# Mutating a nanobody against a charged helical surface of P-II

A protein surface crowded with charges is well served by water, and a binder must compensate for the solvation it displaces. The site considered here, on nitrogen regulatory protein P-II from Alphaproteobacteria, poses this problem: its helices intersperse acidic and basic side chains with nonpolar ones.

Target sequence: MIETVTRKRIEILADTALLTRVTDAIERADITGWSVTPVLSGKGSDGHWREERVMGTDKVIVLTIAAEDKAMALAEDLAPVLTKYGFILSMWDVQVIRGERF

Starting nanobody (VHH): QVQLQESGGGLVQAGGSLRLSCAASGITSSPTVMAWYRQTPGKQRERIAIIYSSGITLYVDSVKGRFTISRDDAKNTMYLQMNSLIPEDTAVYYCNLWELGPDGDEQFWGRGTQVTVSS

The predicted pose of the binder on its target:
């Protein structure tokens, strides 16, 4: 059997213009790595991500994995931004191979 | 203008304790994030403890279990209780707060207070 450890997988849907706010929060939580994926298109509750936009880079998804205490710190750091700017932060438990790195 | 003033530093023997204080003025609302850093000569500042307005704290491993960060938002003051001090803790200690914003975050720094731990 492969040894695993439980960690939080964290996904943050955010405005591209506010990416620095998200990555600063990740670094403040002492989380060592993150990835950014552009969003080609989508729809929010206010119905606004126009399909005719030339560049589908208005939104990004920021992904990371962290131990639970760091994941909670990140959520606390971003909580005001979630309500003010409409970011979506979700997290779930995952099994990580070589979890001591996270 | 935001101003931070550290106090409580000084000379202490190994195994001793100190409590640092950081008073903030010129702020318009309680800071969301405050931290303590330290710097030894010739090295970059390192963050050793951080505290969020919710009370969540994180520490670097070298001080975990020995140092405790806290804040009193009514006084706009942050504290660092430093126990079981060792000579390696000798450094200038800086107070830091973050003003969080949509275009990025801005840091403000105190002038620092010297802590010297003798063997």
């Amino acid at each position: 059997m492969i040894e695993t450890v439980t960690r939080k997988r964290i996904e943050i849907l955010a405005d591209t213009a506010l990416l620095t706010r998200v990555t600063d929060a990740i670094e403040r939580a002492d989380i060592t790595g993150w990835s950014v994926t552009p969003v080609l298109s989508g729809k929010g509750s206010d119905g606004h991500w126009r399909e005719e936009r030339v560049m589908g880079t208005d939104k990004v998804i920021v992904l990371t994995i962290a131990a639970e205490d760091k994941a909670m710190a990140l959520a606390e750091d971003l909580a005001p931004v979630l309500t003010k700017y409409g970011f979506i932060l979700s997290m779930w438990d995952v099994q990580v191979i070589r979890g001591e790195r996270f | 203008q935001v101003q931070l003033q550290e106090s409580g530093g000084g000379l202490v023997q190994a195994g001793g304790s100190l409590r640092l204080s950081c008073a903030a003025s010129g702020i318009t609302s309680s800071p969301t994030v405050m931290a303590w850093y330290r710097q030894t000569p010739g090295k970059q500042r390192e963050r050793i403890a951080i505290i969020y307005s919710s009370g969540i704290t994180l520490y670097v491993d070298s001080v975990k279990g020995r140092f405790t960060i806290s804040r009193d938002d009514a006084k706009n003051t942050m504290y660092l209780q430093m126990n079981s001090l060792i000579p390696e803790d000798t450094a200038v200690y800086y107070c830091n707060l973050w003003e969080l914003g949509p275009d990025g975050d801005e840091q403000f720094w105190g002038r620092g207070t010297q802590v010297t731990v003798s063997s």

All structures and effects on binding are computational predictions rather than measurements. Residues are numbered sequentially along each chain, not by an antibody scheme.

At the start, binder residues V33, R47, I50 and W98 gather around target R28. In CDR2, Y52, S54, I56 and L58 cover target A29, A73, E76 and D77. In CDR3, D105 forms salt bridges with target R21 and R28 but lies near the like-charged D24. Each variant is built on, and compared with, the best design so far, called the incumbent.

## S53K

The predicted result of S53K is improved binding. This CDR2 serine has no steady target contact, whereas the lysine hydrogen-bonds through its backbone to target E76. Nearby, binder I56 shifts its packing from target E76 to M72. Because the new bond uses the main chain, the benefit may come from loop placement rather than charge pairing. S53K is carried forward.

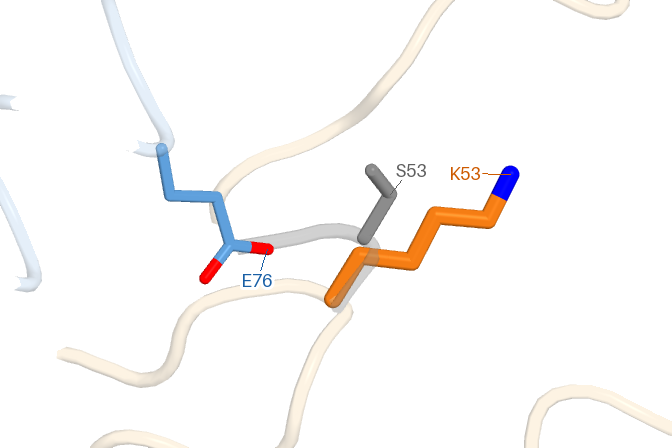
S53K beside target E76, with the old side chain in gray, the new one in orange and the target's residues in blue. In every panel, a dashed line is a polar contact in that particular model; the text counts only contacts that most of the models share.

## L58Y

Compared with the incumbent, the binder carrying L58Y shows a large loss of predicted affinity. The CDR2 leucine rests against target A29, D69 and K70, but with tyrosine the complex cannot be placed reliably. One possible cause is a hydroxyl group that loses water without finding a good partner. Leucine stays.

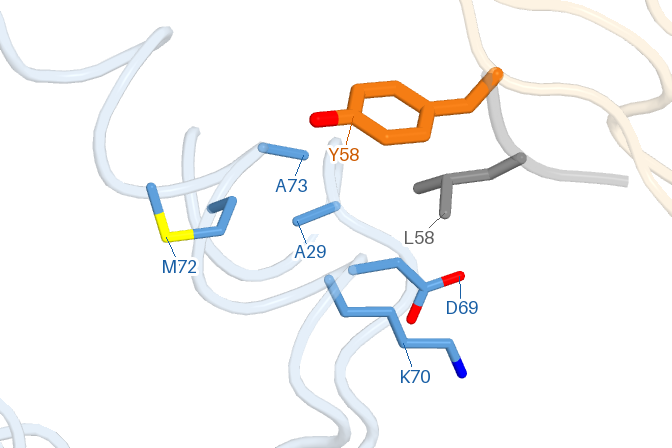
L58Y with target A29, D69, K70, M72 and A73.

## W98Y/D103E/D105S

The CDR3 combination W98Y/D103E/D105S hurts modelled binding. Y98 lies against target R28 as the tryptophan does. E103, however, gives up a salt bridge to target K84 and a hydrogen bond to Y85 for a backbone hydrogen bond to R21, while S105 loses the ion pairs with target R21 and R28. These losses plausibly outweigh gains elsewhere, including a bridge from binder R47 to target D30, although no single mutation is isolated. The variant is dropped.

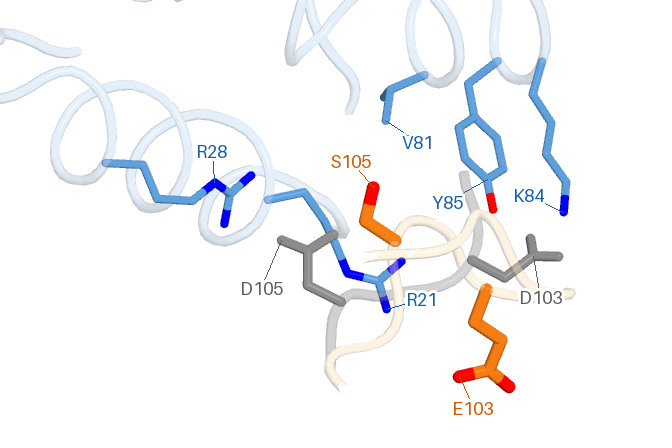
D105S and D103E with target R21, R28, V81, K84 and Y85.

## K53S/I56A/P102E

With K53S/I56A/P102E, the binder is expected to grip the target far less well. In the incumbent, K53 bonds to target E76, I56 covers target M72 and A73, and P102 of CDR3 sits against target P80 and K84. The variant has no dependable binding geometry. Reduced nonpolar contact and a looser CDR3 could both contribute, and none of the mutations is kept.

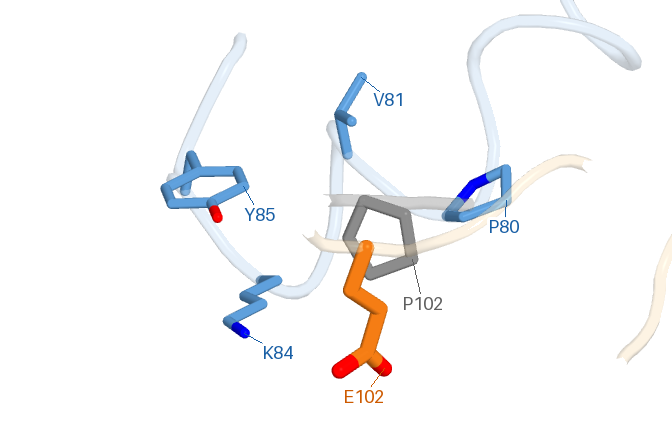
P102E with target P80, V81, K84 and Y85.

## L100P

For L100P, the computed verdict is much poorer binding. L100 in CDR3 leans on target D77, and the proline variant yields no trustworthy complex. Proline removes a backbone NH and restricts the main chain, so it may distort the loop as well as sacrifice that contact. The incumbent stands.

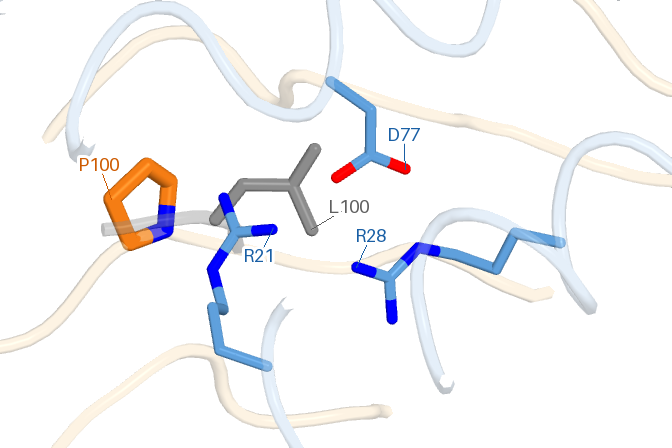
L100P, laid onto the incumbent's pose, with target R21, R28 and D77.

## L100A/D103Y/D105S

Relative to the incumbent, L100A/D103Y/D105S shows a steep fall in predicted affinity. The replaced side chains supply packing against target D77 and salt bridges to K84, R21 and R28, and without them the binder's position is uncertain. CDR3 may have lost too many attachments at once. All three mutations are discarded.

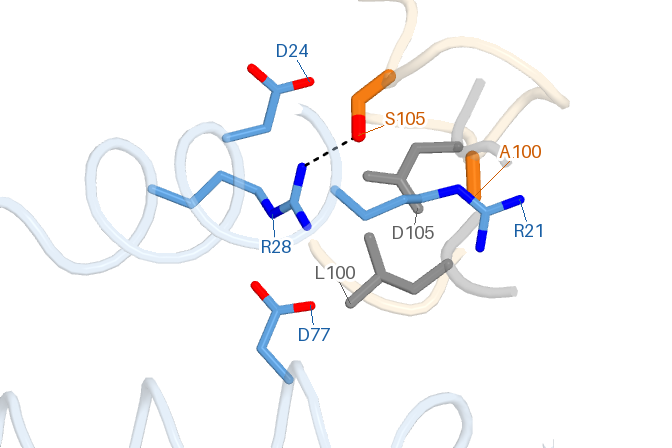
D105S and L100A with target R21, D24, R28 and D77.

## L58F

On evaluation, L58F helps predicted binding. Leucine contacts target A29, D69 and K70, while phenylalanine lies across D69, K70 and A73. Binder R47 also gains a salt bridge to target D30, and binder Y52 gains hydrogen bonds to the target backbone at R28 and A29. An aromatic ring appears to fit, which points to the hydroxyl as tyrosine's liability. The incumbent becomes S53K/L58F.

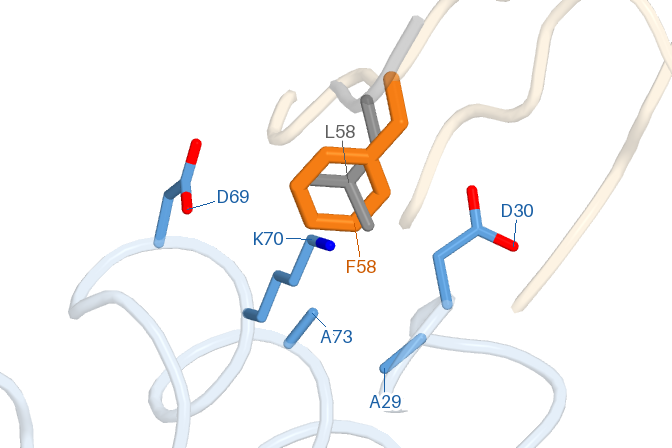
L58F with target A29, D30, D69, K70 and A73.

## D105A

With D105A, the modelled grip is far weaker. Aspartate pairs with target R21 and R28, whereas alanine only grazes R21. In this background, those salt bridges appear to be worth more than any relief of repulsion from target D24. The incumbent is unchanged.

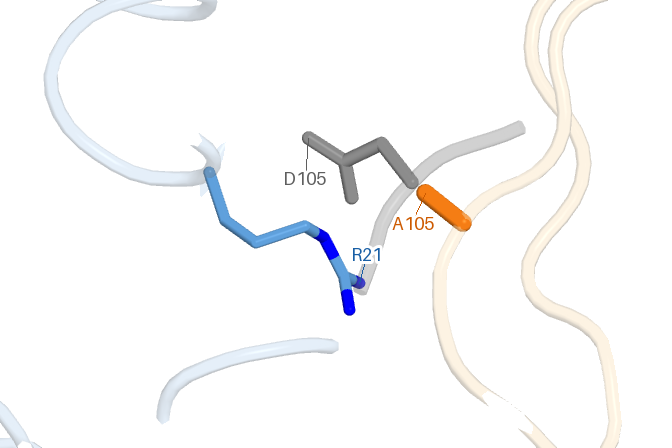
D105A beside target R21, with the old binder laid onto the new pose.

## V33E

The upshot of V33E is much poorer predicted binding. This CDR1 valine lightly brushes target R28 and D77, and glutamate leaves the complex ill defined. A carboxylate could pair with the arginine, but desolvation and repulsion from the aspartate may dominate. Valine is retained.

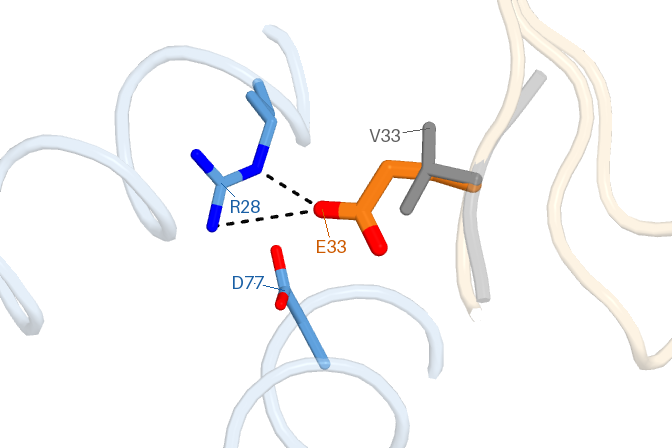
V33E with target R28 and D77.

## F58T

Against the incumbent, F58T shows a large drop in computed affinity. The ring spans target D69, K70 and A73, and its replacement gives no reliable arrangement. Threonine is probably too short and polar to cover the surface that leucine and phenylalanine reach. F58 stays.

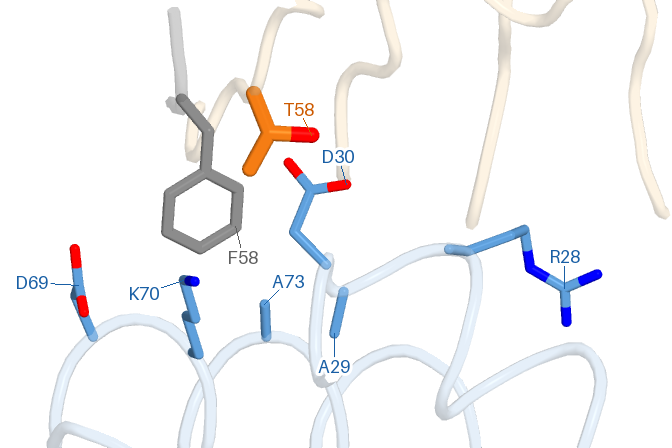
F58T with target R28, A29, D30, D69, K70 and A73.

## P31Q/W98Q/D105A

Evaluated together, P31Q/W98Q/D105A helps modelled binding. In CDR1, Q31 reaches target P80, where proline has no lasting contact. Q98 replaces packing against target R28 with a hydrogen bond, while A105 gives up both salt bridges. Meanwhile, the backbone of binder G101 bonds to target R21, and binder D103 gains a hydrogen bond and packing with target Y85.

Both arginines thus have new polar partners, which may explain why D105A, so costly alone, is accommodated here. The gain cannot be assigned to one mutation, and all three join the incumbent.

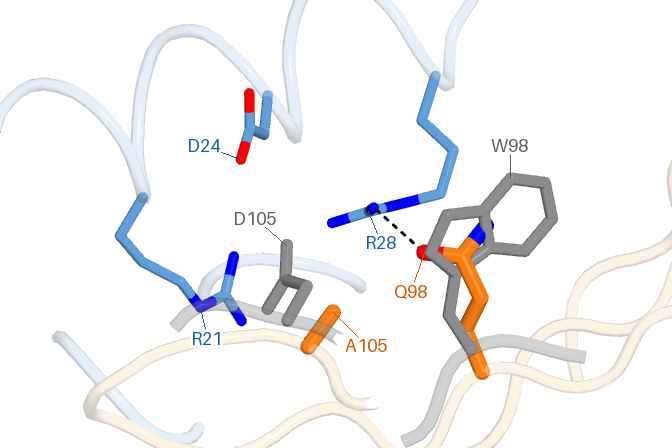
D105A and W98Q with target R21, D24 and R28.

## V33M

With V33M, the binder is predicted to hold the target less well. Methionine presses against target R28, which valine only skims, but binder I50 loses its contact with that arginine. The longer side chain may displace a useful neighbour, and it is not kept.

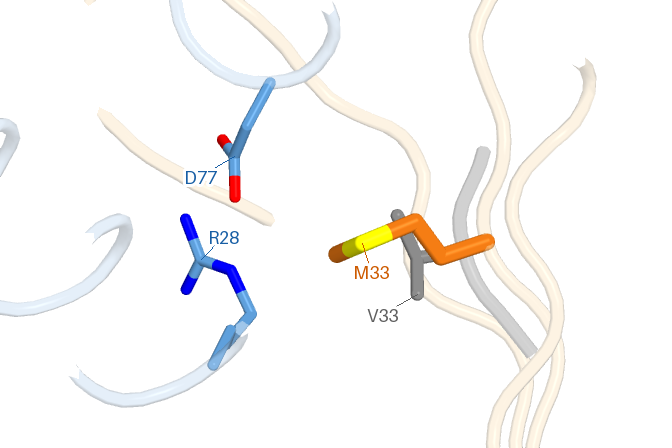
V33M with target R28 and D77.

## Q31P/F58L/Q98W

For Q31P/F58L/Q98W, the computed outcome is far poorer binding. These reversions remove Q31 from target P80, F58 from target A29, D69, K70 and A73, and Q98 from target R28. No convincing complex emerges. Only S53K and D105A remain, consistent with A105 needing support from other mutations. The incumbent holds.

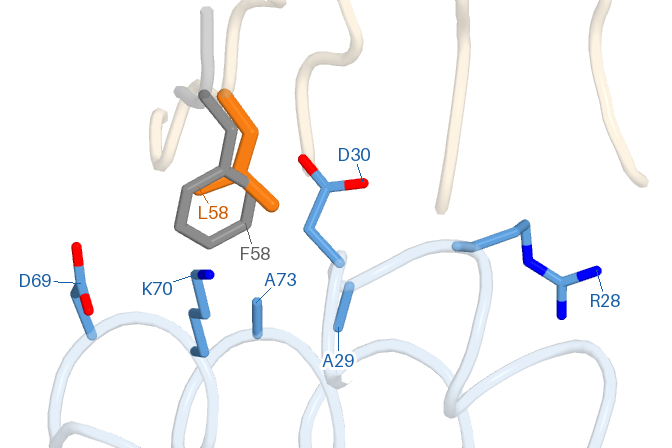
F58L with target R28, A29, D30, D69, K70 and A73.

## Y52L

Compared with the incumbent, Y52L shows a severe loss of expected affinity. The tyrosine hydrogen-bonds to the target backbone at R28 and A29 while resting on A73 and E76. Leucine has neither hydroxyl nor ring, which plausibly explains why the variant cannot be positioned with confidence. Tyrosine stays.

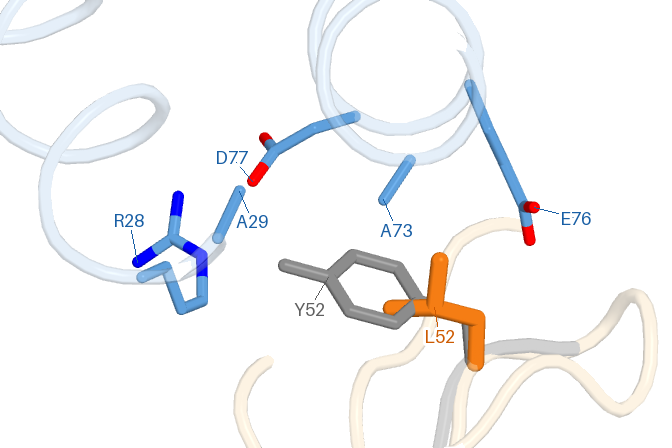
Y52L, laid onto the incumbent's pose, with target R28, A29, A73, E76 and D77.

## I56S/F58Y/G101L

The combination I56S/F58Y/G101L greatly hurts predicted binding. S56 trades packing on target M72 and A73 for a hydrogen bond to E76, Y58 loses target A29 and K70, and L101 loses the backbone bond to target R21. Binder Y52 and K53 also lose hydrogen bonds, to target A29 and E76 respectively. The damage appears widely spread, and the variant is rejected.

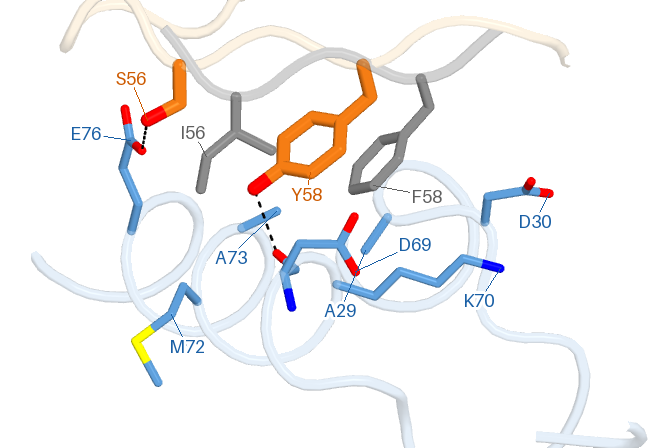
F58Y and I56S with target A29, D30, D69, K70, M72, A73 and E76.

## K53Y/Q98Y/G101V

With K53Y/Q98Y/G101V, the computed grip weakens. Y53 and V101 preserve their backbone bonds to target E76 and R21, but Y98 merely lies against target R28 instead of hydrogen-bonding to it. Binder I50 and F58 also lose contact with target R28 and A29 respectively. Poorer engagement of R28 is a possible cause, though none is isolated. The incumbent is kept.

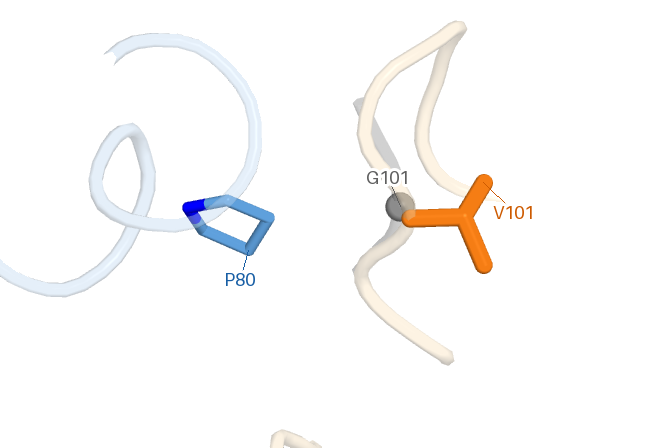
G101V with target P80.

## The resulting design and what the site favors

The best design is P31Q/S53K/L58F/W98Q/D105A. It has a confidently modelled interface and is predicted to bind far better than the starting nanobody.

Final sequence: QVQLQESGGGLVQAGGSLRLSCAASGITSSQTVMAWYRQTPGKQRERIAIIYKSGITFYVDSVKGRFTISRDDAKNTMYLQMNSLIPEDTAVYYCNLQELGPDGAEQFWGRGTQVTVSS

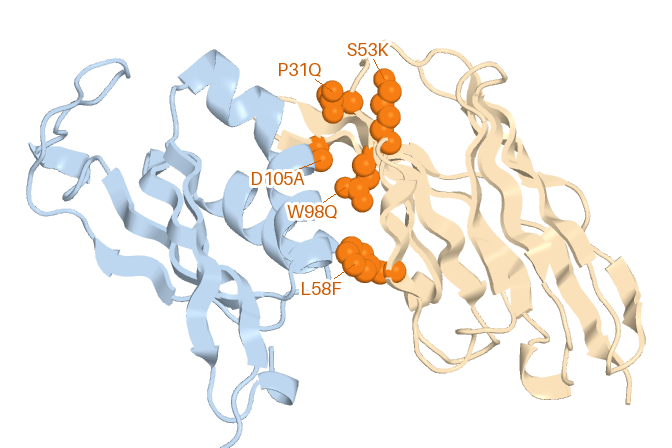
The final complex, with the target in pale blue, the binder in pale orange and the side chains that differ from the start as orange spheres.

In CDR2, the predictions favor tyrosine at 52 for both packing and hydrogen bonding, with nonpolar I56 and F58 covering the target helix from D69 to A73. K53 and S54 supply hydrogen bonds to target E76.

Around the target's arginines, the models favor polar partners, which need not be charged. Binder Q98 and the G101 backbone serve target R28 and R21, allowing alanine at binder position 105, while framework R47 pairs with target D30. Binder Q31, L100, P102 and D103 extend the interface over target D77, P80, K84 and Y85, although these binder positions are mostly tested in combination.

The predictions argue against tyrosine or threonine at binder position 58, leucine at 52, proline at 100, and glutamate or methionine in place of the compact V33. They also disfavor removing D105 unless the target's arginines gain other partners.